Student: A tryptophan flanked by two others along a helix stands out at this site on the STAS/SEC14 domain-containing protein from Rhodocyclus.

The target sequence is: MILTDRQPHRVEVTVLGEFELADFKQFETLFDEVLAGDAPVDLYFDLRGMAGFTVDVAWEEVVFSRQHGKDFRRIAVIAEHRWEAWAVWLTKLSAQAELRVFADEEGARGWLAGAL

The starting minibinder is: NEEEEAEEVIEQLERLRREAEEIFDTGDDEESLQALQAILKKFLKIAFRYEDKNGGKISKEMADFIRRTFRKVMSYIFRLFRRLERQ

This is the structural model for those sequences.
Amino acid sequence: MILTDRQPHRVEVTVLGEFELADFKQFETLFDEVLAGDAPVDLYFDLRGMAGFTVDVAWEEVVFSRQHGKDFRRIAVIAEHRWEAWAVWLTKLSAQAELRVFADEEGARGWLAGAL
Amino acid sequence: NEEEEAEEVIEQLERLRREAEEIFDTGDDEESLQALQAILKKFLKIAFRYEDKNGGKISKEMADFIRRTFRKVMSYIFRLFRRLERQ
Repeated sequence: MILTDRQPHRVEVTVLGEFELADFKQFETLFDEVLAGDAPVDLYFDLRGMAGFTVDVAWEEVVFSRQHGKDFRRIAVIAEHRWEAWAVWLTKLSAQAELRVFADEEGARGWLAGAL
Repeated sequence: NEEEEAEEVIEQLERLRREAEEIFDTGDDEESLQALQAILKKFLKIAFRYEDKNGGKISKEMADFIRRTFRKVMSYIFRLFRRLERQ
């Protein structure tokens, strides 16, 4: 399950439990709407509540990141555990954007705002 | 030619899958995980180069092979992660 929030030039996602294919499609729809209005787009992912994700989501993430390779500016990921940080690493393999991992919201939002 | 190129890509990706299996079978540390991650990077480079050469249009059979083989490599990575987490 995901919680989403639209900001100017930014899509914010919080993952709760399993990150499933339907959740990824929900994210994609929101990303396309934000991109149509304001490019490039920043991404904010809070993975601290993620229990896991499927291999199907991993493949779709890779395809999506390749399709939108020039549409990202910064991708901020919040992860506290090595296992969750590994899931973030998969995103870094496929994205051409600047990607950083943070321990909390304050660091992530500060970096996306360009203050750090 | 297209048939020969497709067969070469199949062989390269299957070789990478077998290398990943070998690393998973014996891996017990971060170095092994990094090796699996490097294999996935090579896999994607080969797959995307092939797709680009064919104008983004590849056969259904080839697309299915790439996805299934990707799933196998990713499964090794997930399973190694879980093994390391329990240490």

How do they meet?

Tutor: That tryptophan is W86. The binder's second and third helices cover it and neighbouring hydrophobic residues, and form salt bridges with the target's D56, R66 and R82. All structures and outcomes here are computed, with no experimental measurement behind them.

Student: The binder's F48, in helix 2, rests against target V62 and R66, with a backbone hydrogen bond to R66. I'm curious whether F48->M leaves the target bound more firmly than the starting design does.

Tutor: No, far less firmly, by prediction. The mutant has no reliable placement on the target. Flexible methionine probably cannot replace the broad face of an aromatic ring.

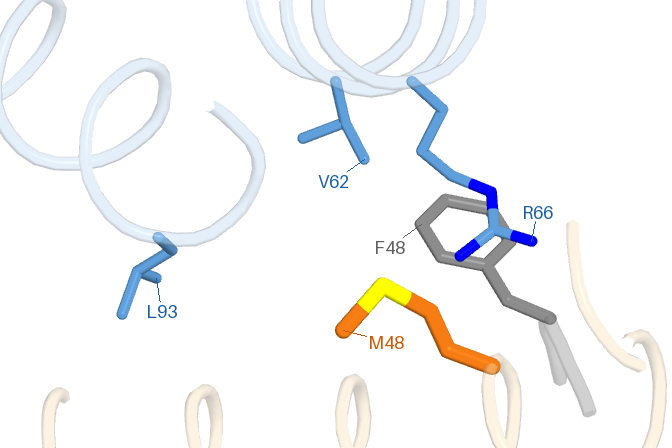
F48->M beside target V62, R66 and L93, with the old side chain gray, the new one orange and target residues blue. Only one of the repeated predictions is pictured each time, with dashes for its possible hydrogen bonds; the text goes by what most predictions agree on, which may be fewer bonds.

Student: In binder helix 3, I77 touches target W86. Which better describes I77->K, a stronger binder or a weaker one?

Tutor: A much weaker one is predicted, with no clear bound arrangement. Lysine likely puts a poorly solvated charge where isoleucine offers a nonpolar surface.

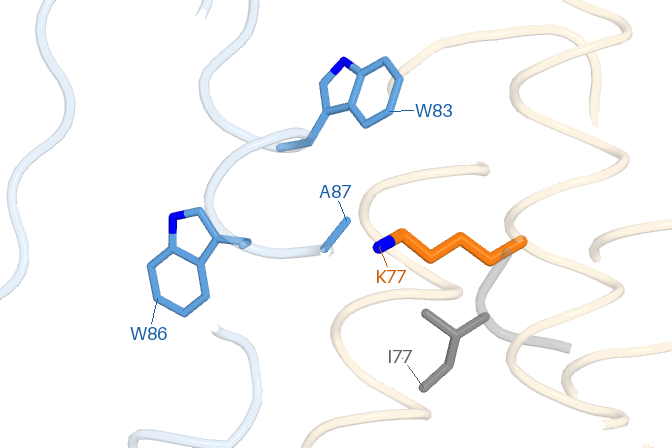
I77->K near target W83, W86 and A87.

Student: The binder's own R82, in helix 3, makes no consistent target contact. Does R82->I weaken binding?

Tutor: Yes, it is predicted to, and the binder's placement becomes uncertain. The contacts don't explain this loss.

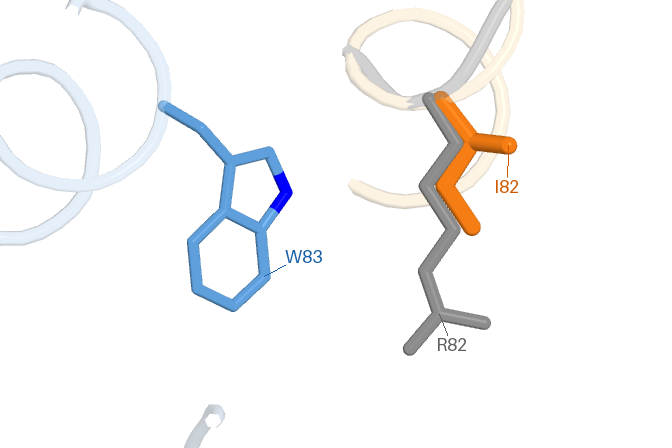
Binder edit R82->I near target W83, overlaid on the earlier design's pose.

Student: R71, on the same binder helix, touches target V55 and forms a salt bridge with D56. Is binding lost with R71->S?

Tutor: No, predicted binding is preserved. Serine only grazes V55 and loses the bridge, so arginine's pairing seems to bring little net benefit. The starting sequence remains the best design so far.

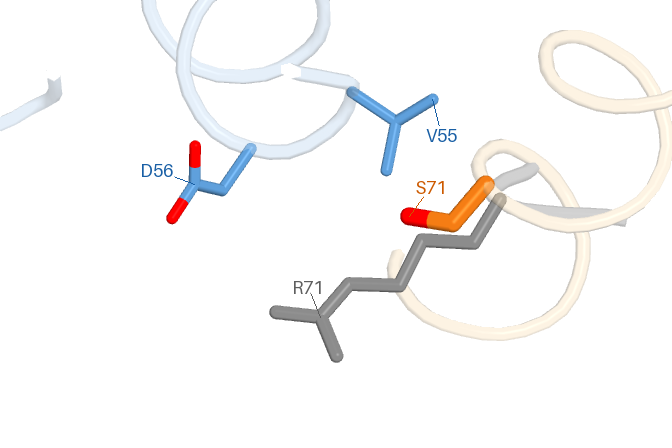
R71->S with target V55 and D56.

Student: E51, in binder helix 2, forms a salt bridge with target R66. Weaker or stronger: the binder with E51->R?

Tutor: Far weaker in the prediction, with no dependable docking. Reversing the charge probably turns attraction to R66 into repulsion.

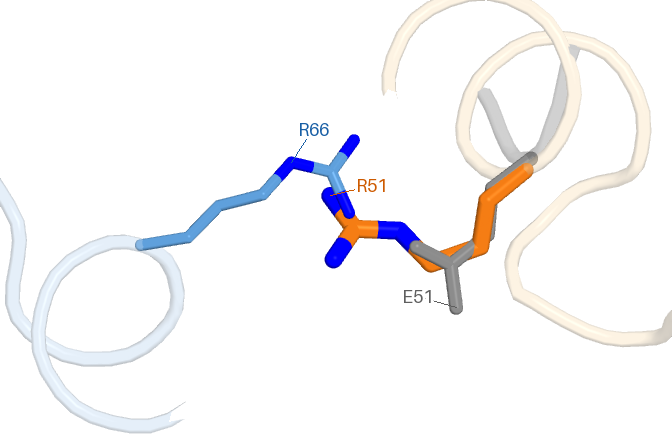
E51->R beside target R66, overlaid on the earlier design's pose.

Student: The binder's F70, in helix 3, nestles against target A58, W59 and V62. Would F70->L hold the target more firmly?

Tutor: No, it is expected to hold far less firmly, and no convincing complex emerges. Leucine is hydrophobic too, but may be too small to span those residues.

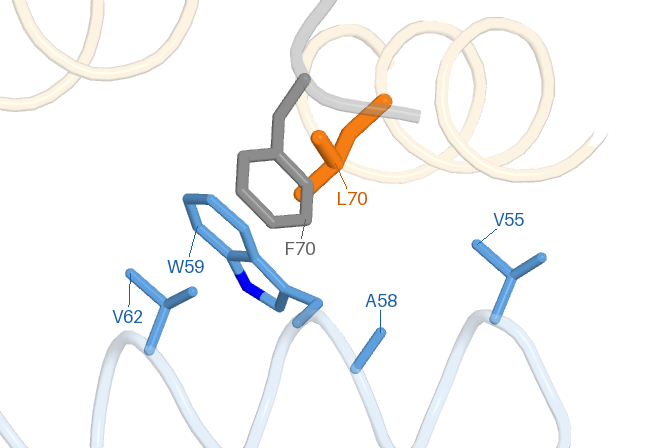
F70->L among target V55, A58, W59 and V62.

Student: Back to binder F48, against target V62 and R66. Is the F48->W mutant a stronger binder or a weaker one?

Tutor: A stronger one, as modelled, and the edit is carried forward. W48 still lies against V62 and R66 and also reaches target W59, although binder F81 loses contact with target W86. The larger ring system likely covers this patch more fully.

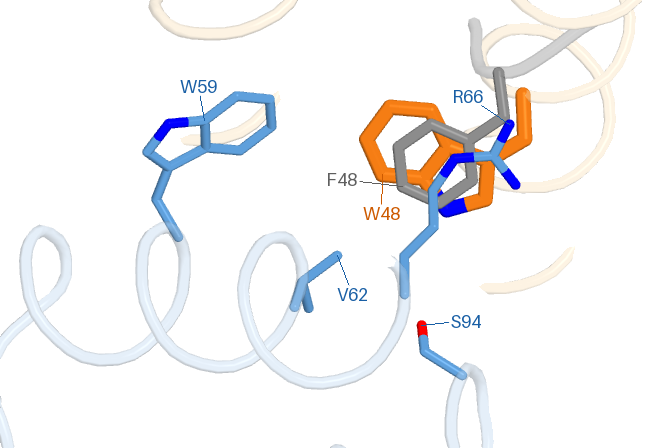
F48->W with target W59, V62, R66 and S94.

Student: With that tryptophan in place, does F70->I, replacing the ring against target A58, W59 and V62, weaken binding?

Tutor: Yes, predicted binding falls sharply, leaving no trustworthy pose. Since leucine also fares badly, phenylalanine's size and flat shape seem to matter beyond simple hydrophobicity.

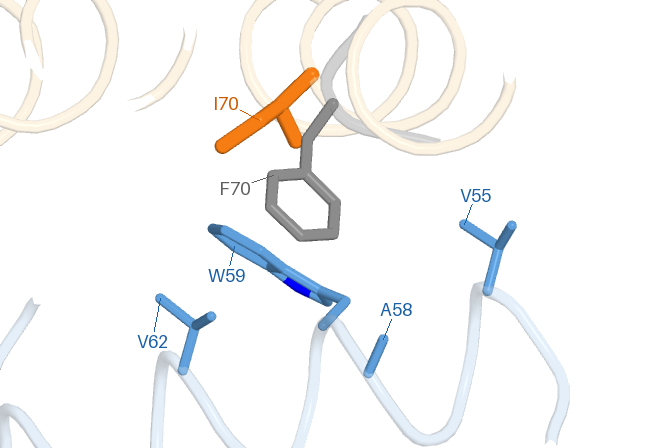
F70->I among target V55, A58, W59 and V62.

Student: Is binding lost with E51->D, which shortens the acid paired with target R66?

Tutor: No, it's computed to be preserved. D51 keeps the salt bridge and lies against R66, while binder L33 slips off target W86. Charge appears to matter more than length here. The best design so far retains E51.

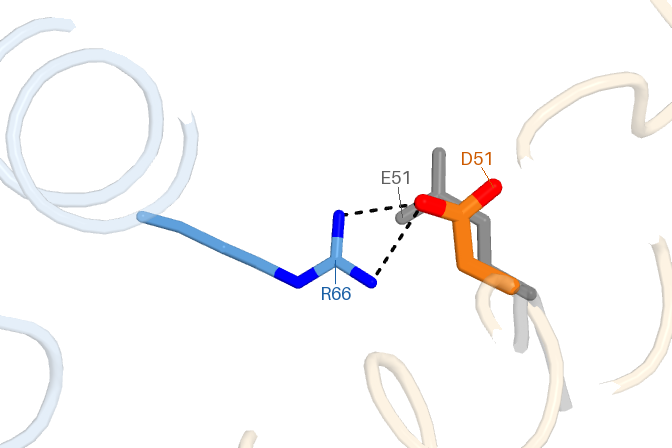
E51->D beside target R66.

Student: L40, in binder helix 2, contacts target W89. Weaker or stronger with L40->W?

Tutor: Much weaker, the prediction says, and the binder finds no settled position. Tryptophan may be too bulky for a space that leucine already fills.

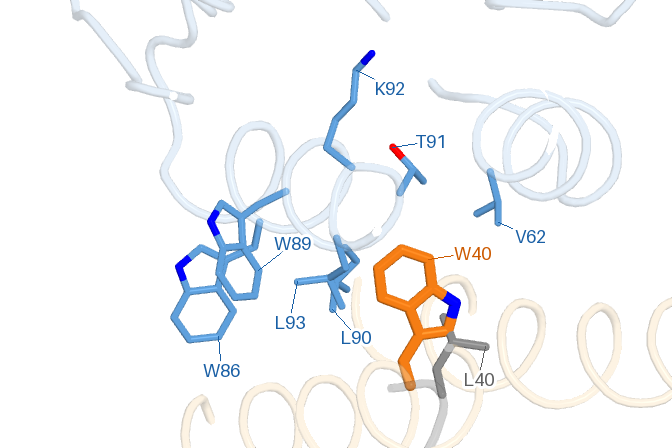
L40->W near target V62, W86, W89 and L93.

Student: The binder's F78, in helix 3, covers target F53, T54, V55 and W83. I wonder whether F78->K grips more firmly than the best design so far.

Tutor: No, less firmly, by prediction. Lysine touches F53 and hydrogen bonds to its backbone but gives up the other contacts, and binder L33 leaves target W86. The new bond probably cannot repay the lost nonpolar packing.

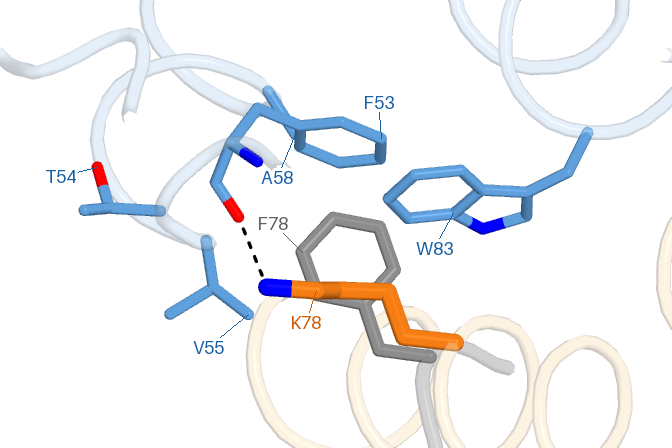
F78->K with target F53, T54, V55 and W83.

Student: Binder W48 spans target W59, V62 and R66. Does W48->Q make a stronger binder or a weaker one?

Tutor: A far weaker one is expected, without a credible bound structure. Alongside the methionine result, this suggests that the position needs a broad aromatic surface.

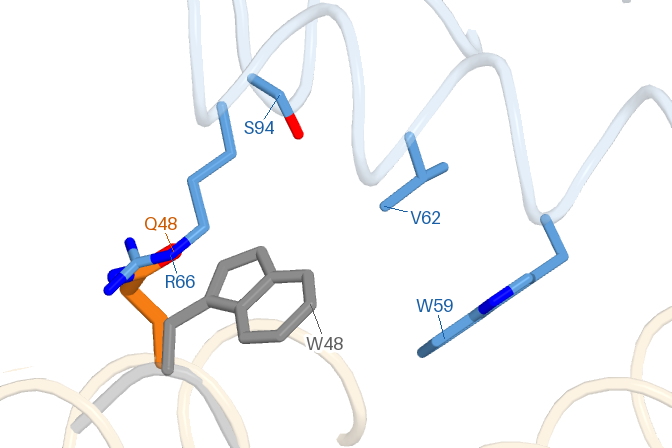
W48->Q near target W59, V62 and R66, overlaid on the earlier design's pose.

Student: In helix 2, binder K41 touches target L93. In helix 3, R67 touches target W59, M74 meets target V55, A58, W86 and L90, and the binder's R82 has no regular partner. Does K41->L + R67->G + M74->H + R82->Q weaken binding?

Tutor: Yes, severely in the prediction, and the new contacts cannot be read reliably. Glycine might destabilize the helix, and histidine might be too polar for methionine's surroundings, but no single edit can be blamed.

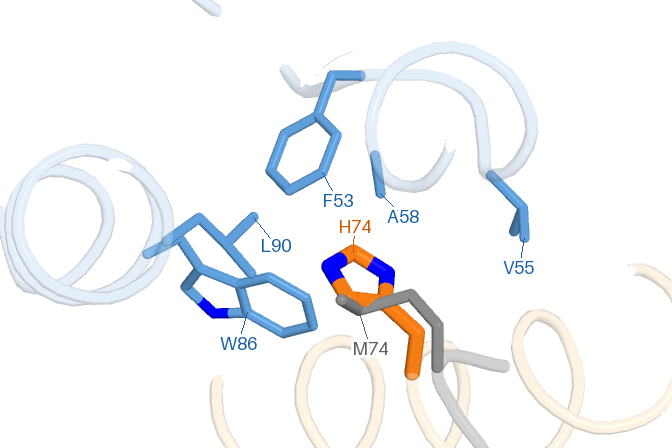
M74->H among target F53, V55, A58, W86 and L90.

Student: Binder R71 still lies on target V55 and pairs with D56. Is binding lost with R71->K?

Tutor: No, a gain is predicted, so K71 joins W48 in the best design so far. Lysine keeps both interactions and also packs against D56, while binder F81 regains target W86. Because serine roughly matches arginine, the benefit may come from lysine's fit more than from charge alone.

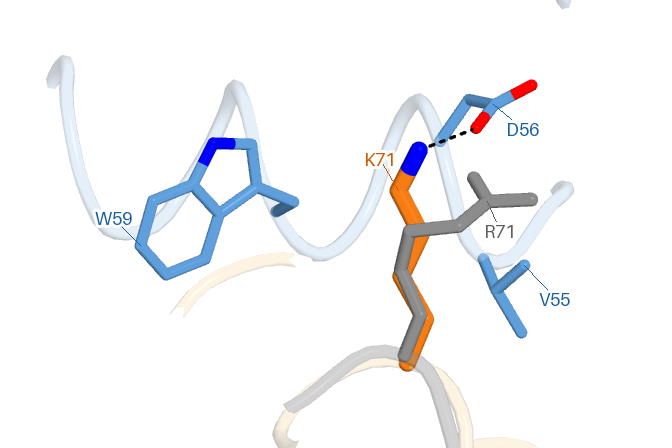
R71->K with target V55, D56 and W59.

Student: Q37, in binder helix 2, sits against target W86 and W89. Weaker or stronger: the binder with Q37->F?

Tutor: Neither, as computed, so Q37 stays. The ring adds target A85 to those contacts, and binder E85 replaces E30 in bridging to target R82. However, binder L33 and K41 lose target W86 and L93, respectively, so gains and losses may cancel.

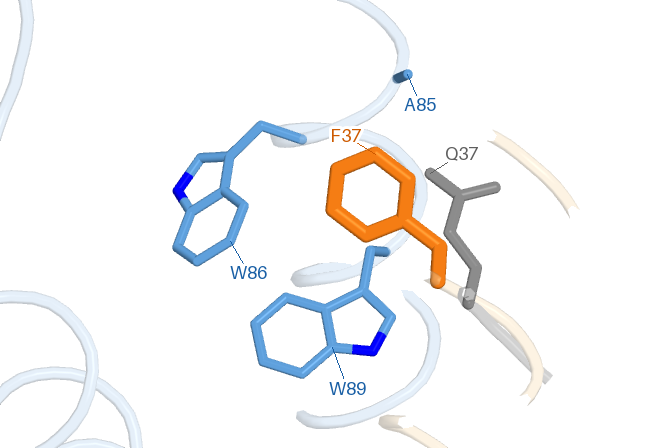
Q37->F beside target A85, W86 and W89.

Student: F81, in binder helix 3, now touches target R82, W83 and W86. Does F81->Y leave the target more firmly bound?

Tutor: No, about as firmly in the prediction, and the edit isn't kept. Tyrosine retains those contacts and hydrogen bonds to the backbone of target R82. Possibly offsetting that, binder E30 loses its bridge to that arginine and binder L44 loses target L93.

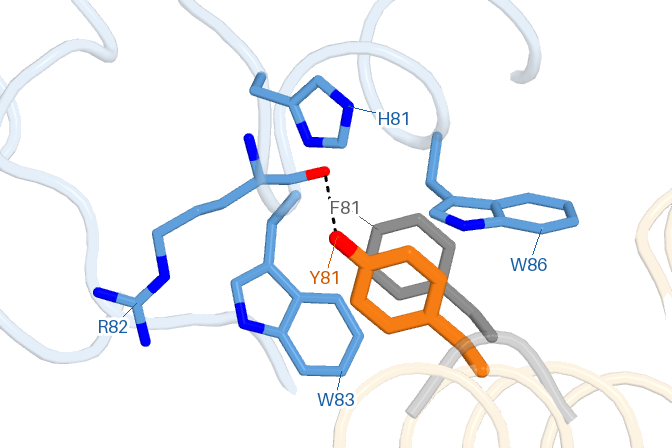
F81->Y with target H81, R82, W83 and W86.

Student: And F81->N, removing that ring from target R82, W83 and W86: a stronger binder or a weaker one?

Tutor: A stronger one is predicted, and N81 enters the best design so far. Asparagine touches only W86, so the contacts don't account for the gain.

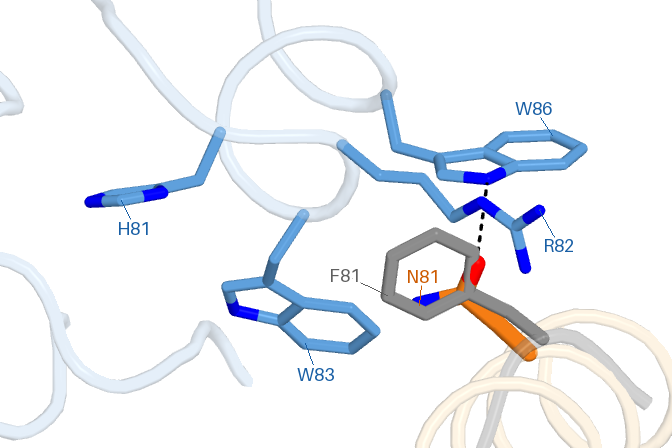
F81->N with target H81, R82, W83 and W86.

Student: Binder Q37 now touches target W89, K41 meets target L93, F78 covers target F53, T54 and V55, and N81 rests on target W86. Does Q37->F + K41->M + F78->L + N81->F weaken binding?

Tutor: No, it strengthens predicted binding, and all four edits are kept. F37 lies against target A85, W86 and W89, with a backbone hydrogen bond to W89, and M41 reaches target W89, K92 and L93. L78 keeps its predecessor's contacts, while the restored F81 meets target W83 and W86.

Elsewhere, binder L33, L44 and W48 gain target A85, W89 and L93, respectively, while W48 loses target W59 and I77 loses target W86. Fuller nonpolar packing around W89 is a plausible cause, but the credit belongs to the combination, especially as Q37->F alone makes little difference in the earlier design.

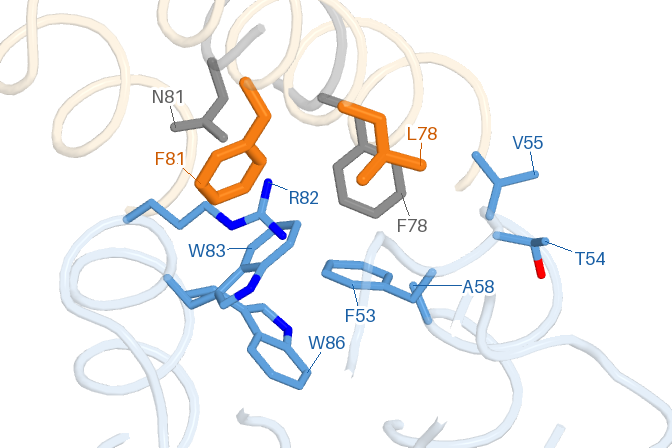
F78->L + N81->F near target F53, T54, V55, W83 and W86.

Student: Which design is best overall?

Tutor: This last one, which is predicted to bind far better than the start and differs from it by Q37->F + K41->M + F48->W + R71->K + F78->L.

Its sequence is: NEEEEAEEVIEQLERLRREAEEIFDTGDDEESLQALFAILMKFLKIAWRYEDKNGGKISKEMADFIRRTFKKVMSYILRLFRRLERQ

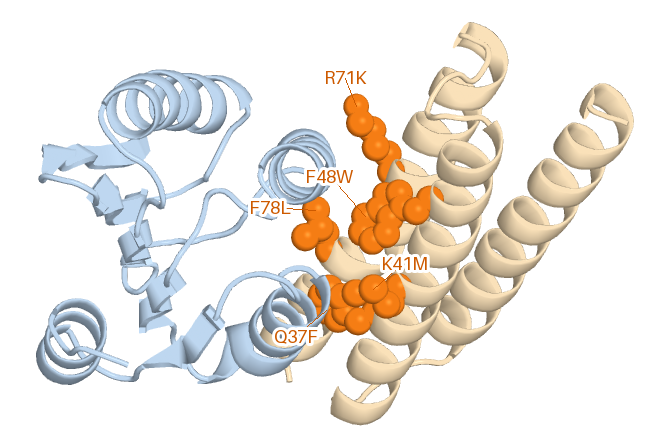
The whole final complex, with the target pale blue, the binder pale orange and side chains that differ from the start as orange spheres.

Student: What does this target want from a binder?

Tutor: The predictions favor aromatic rings around target V62: tryptophan at binder position 48 and phenylalanine at 70. They favor an acid of either length at 51, facing target R66, and lysine at 71, facing target D56. Around target W89 they favor leucine at 40, with F37 and M41 supported as part of a combination. Position 78 suits a nonpolar side chain against target F53 and V55, whereas 81 accepts aromatic rings or asparagine.

The changes to avoid are removing the ring at 48 or 70, putting a positive charge at 51, 77 or 78, and crowding position 40 with tryptophan.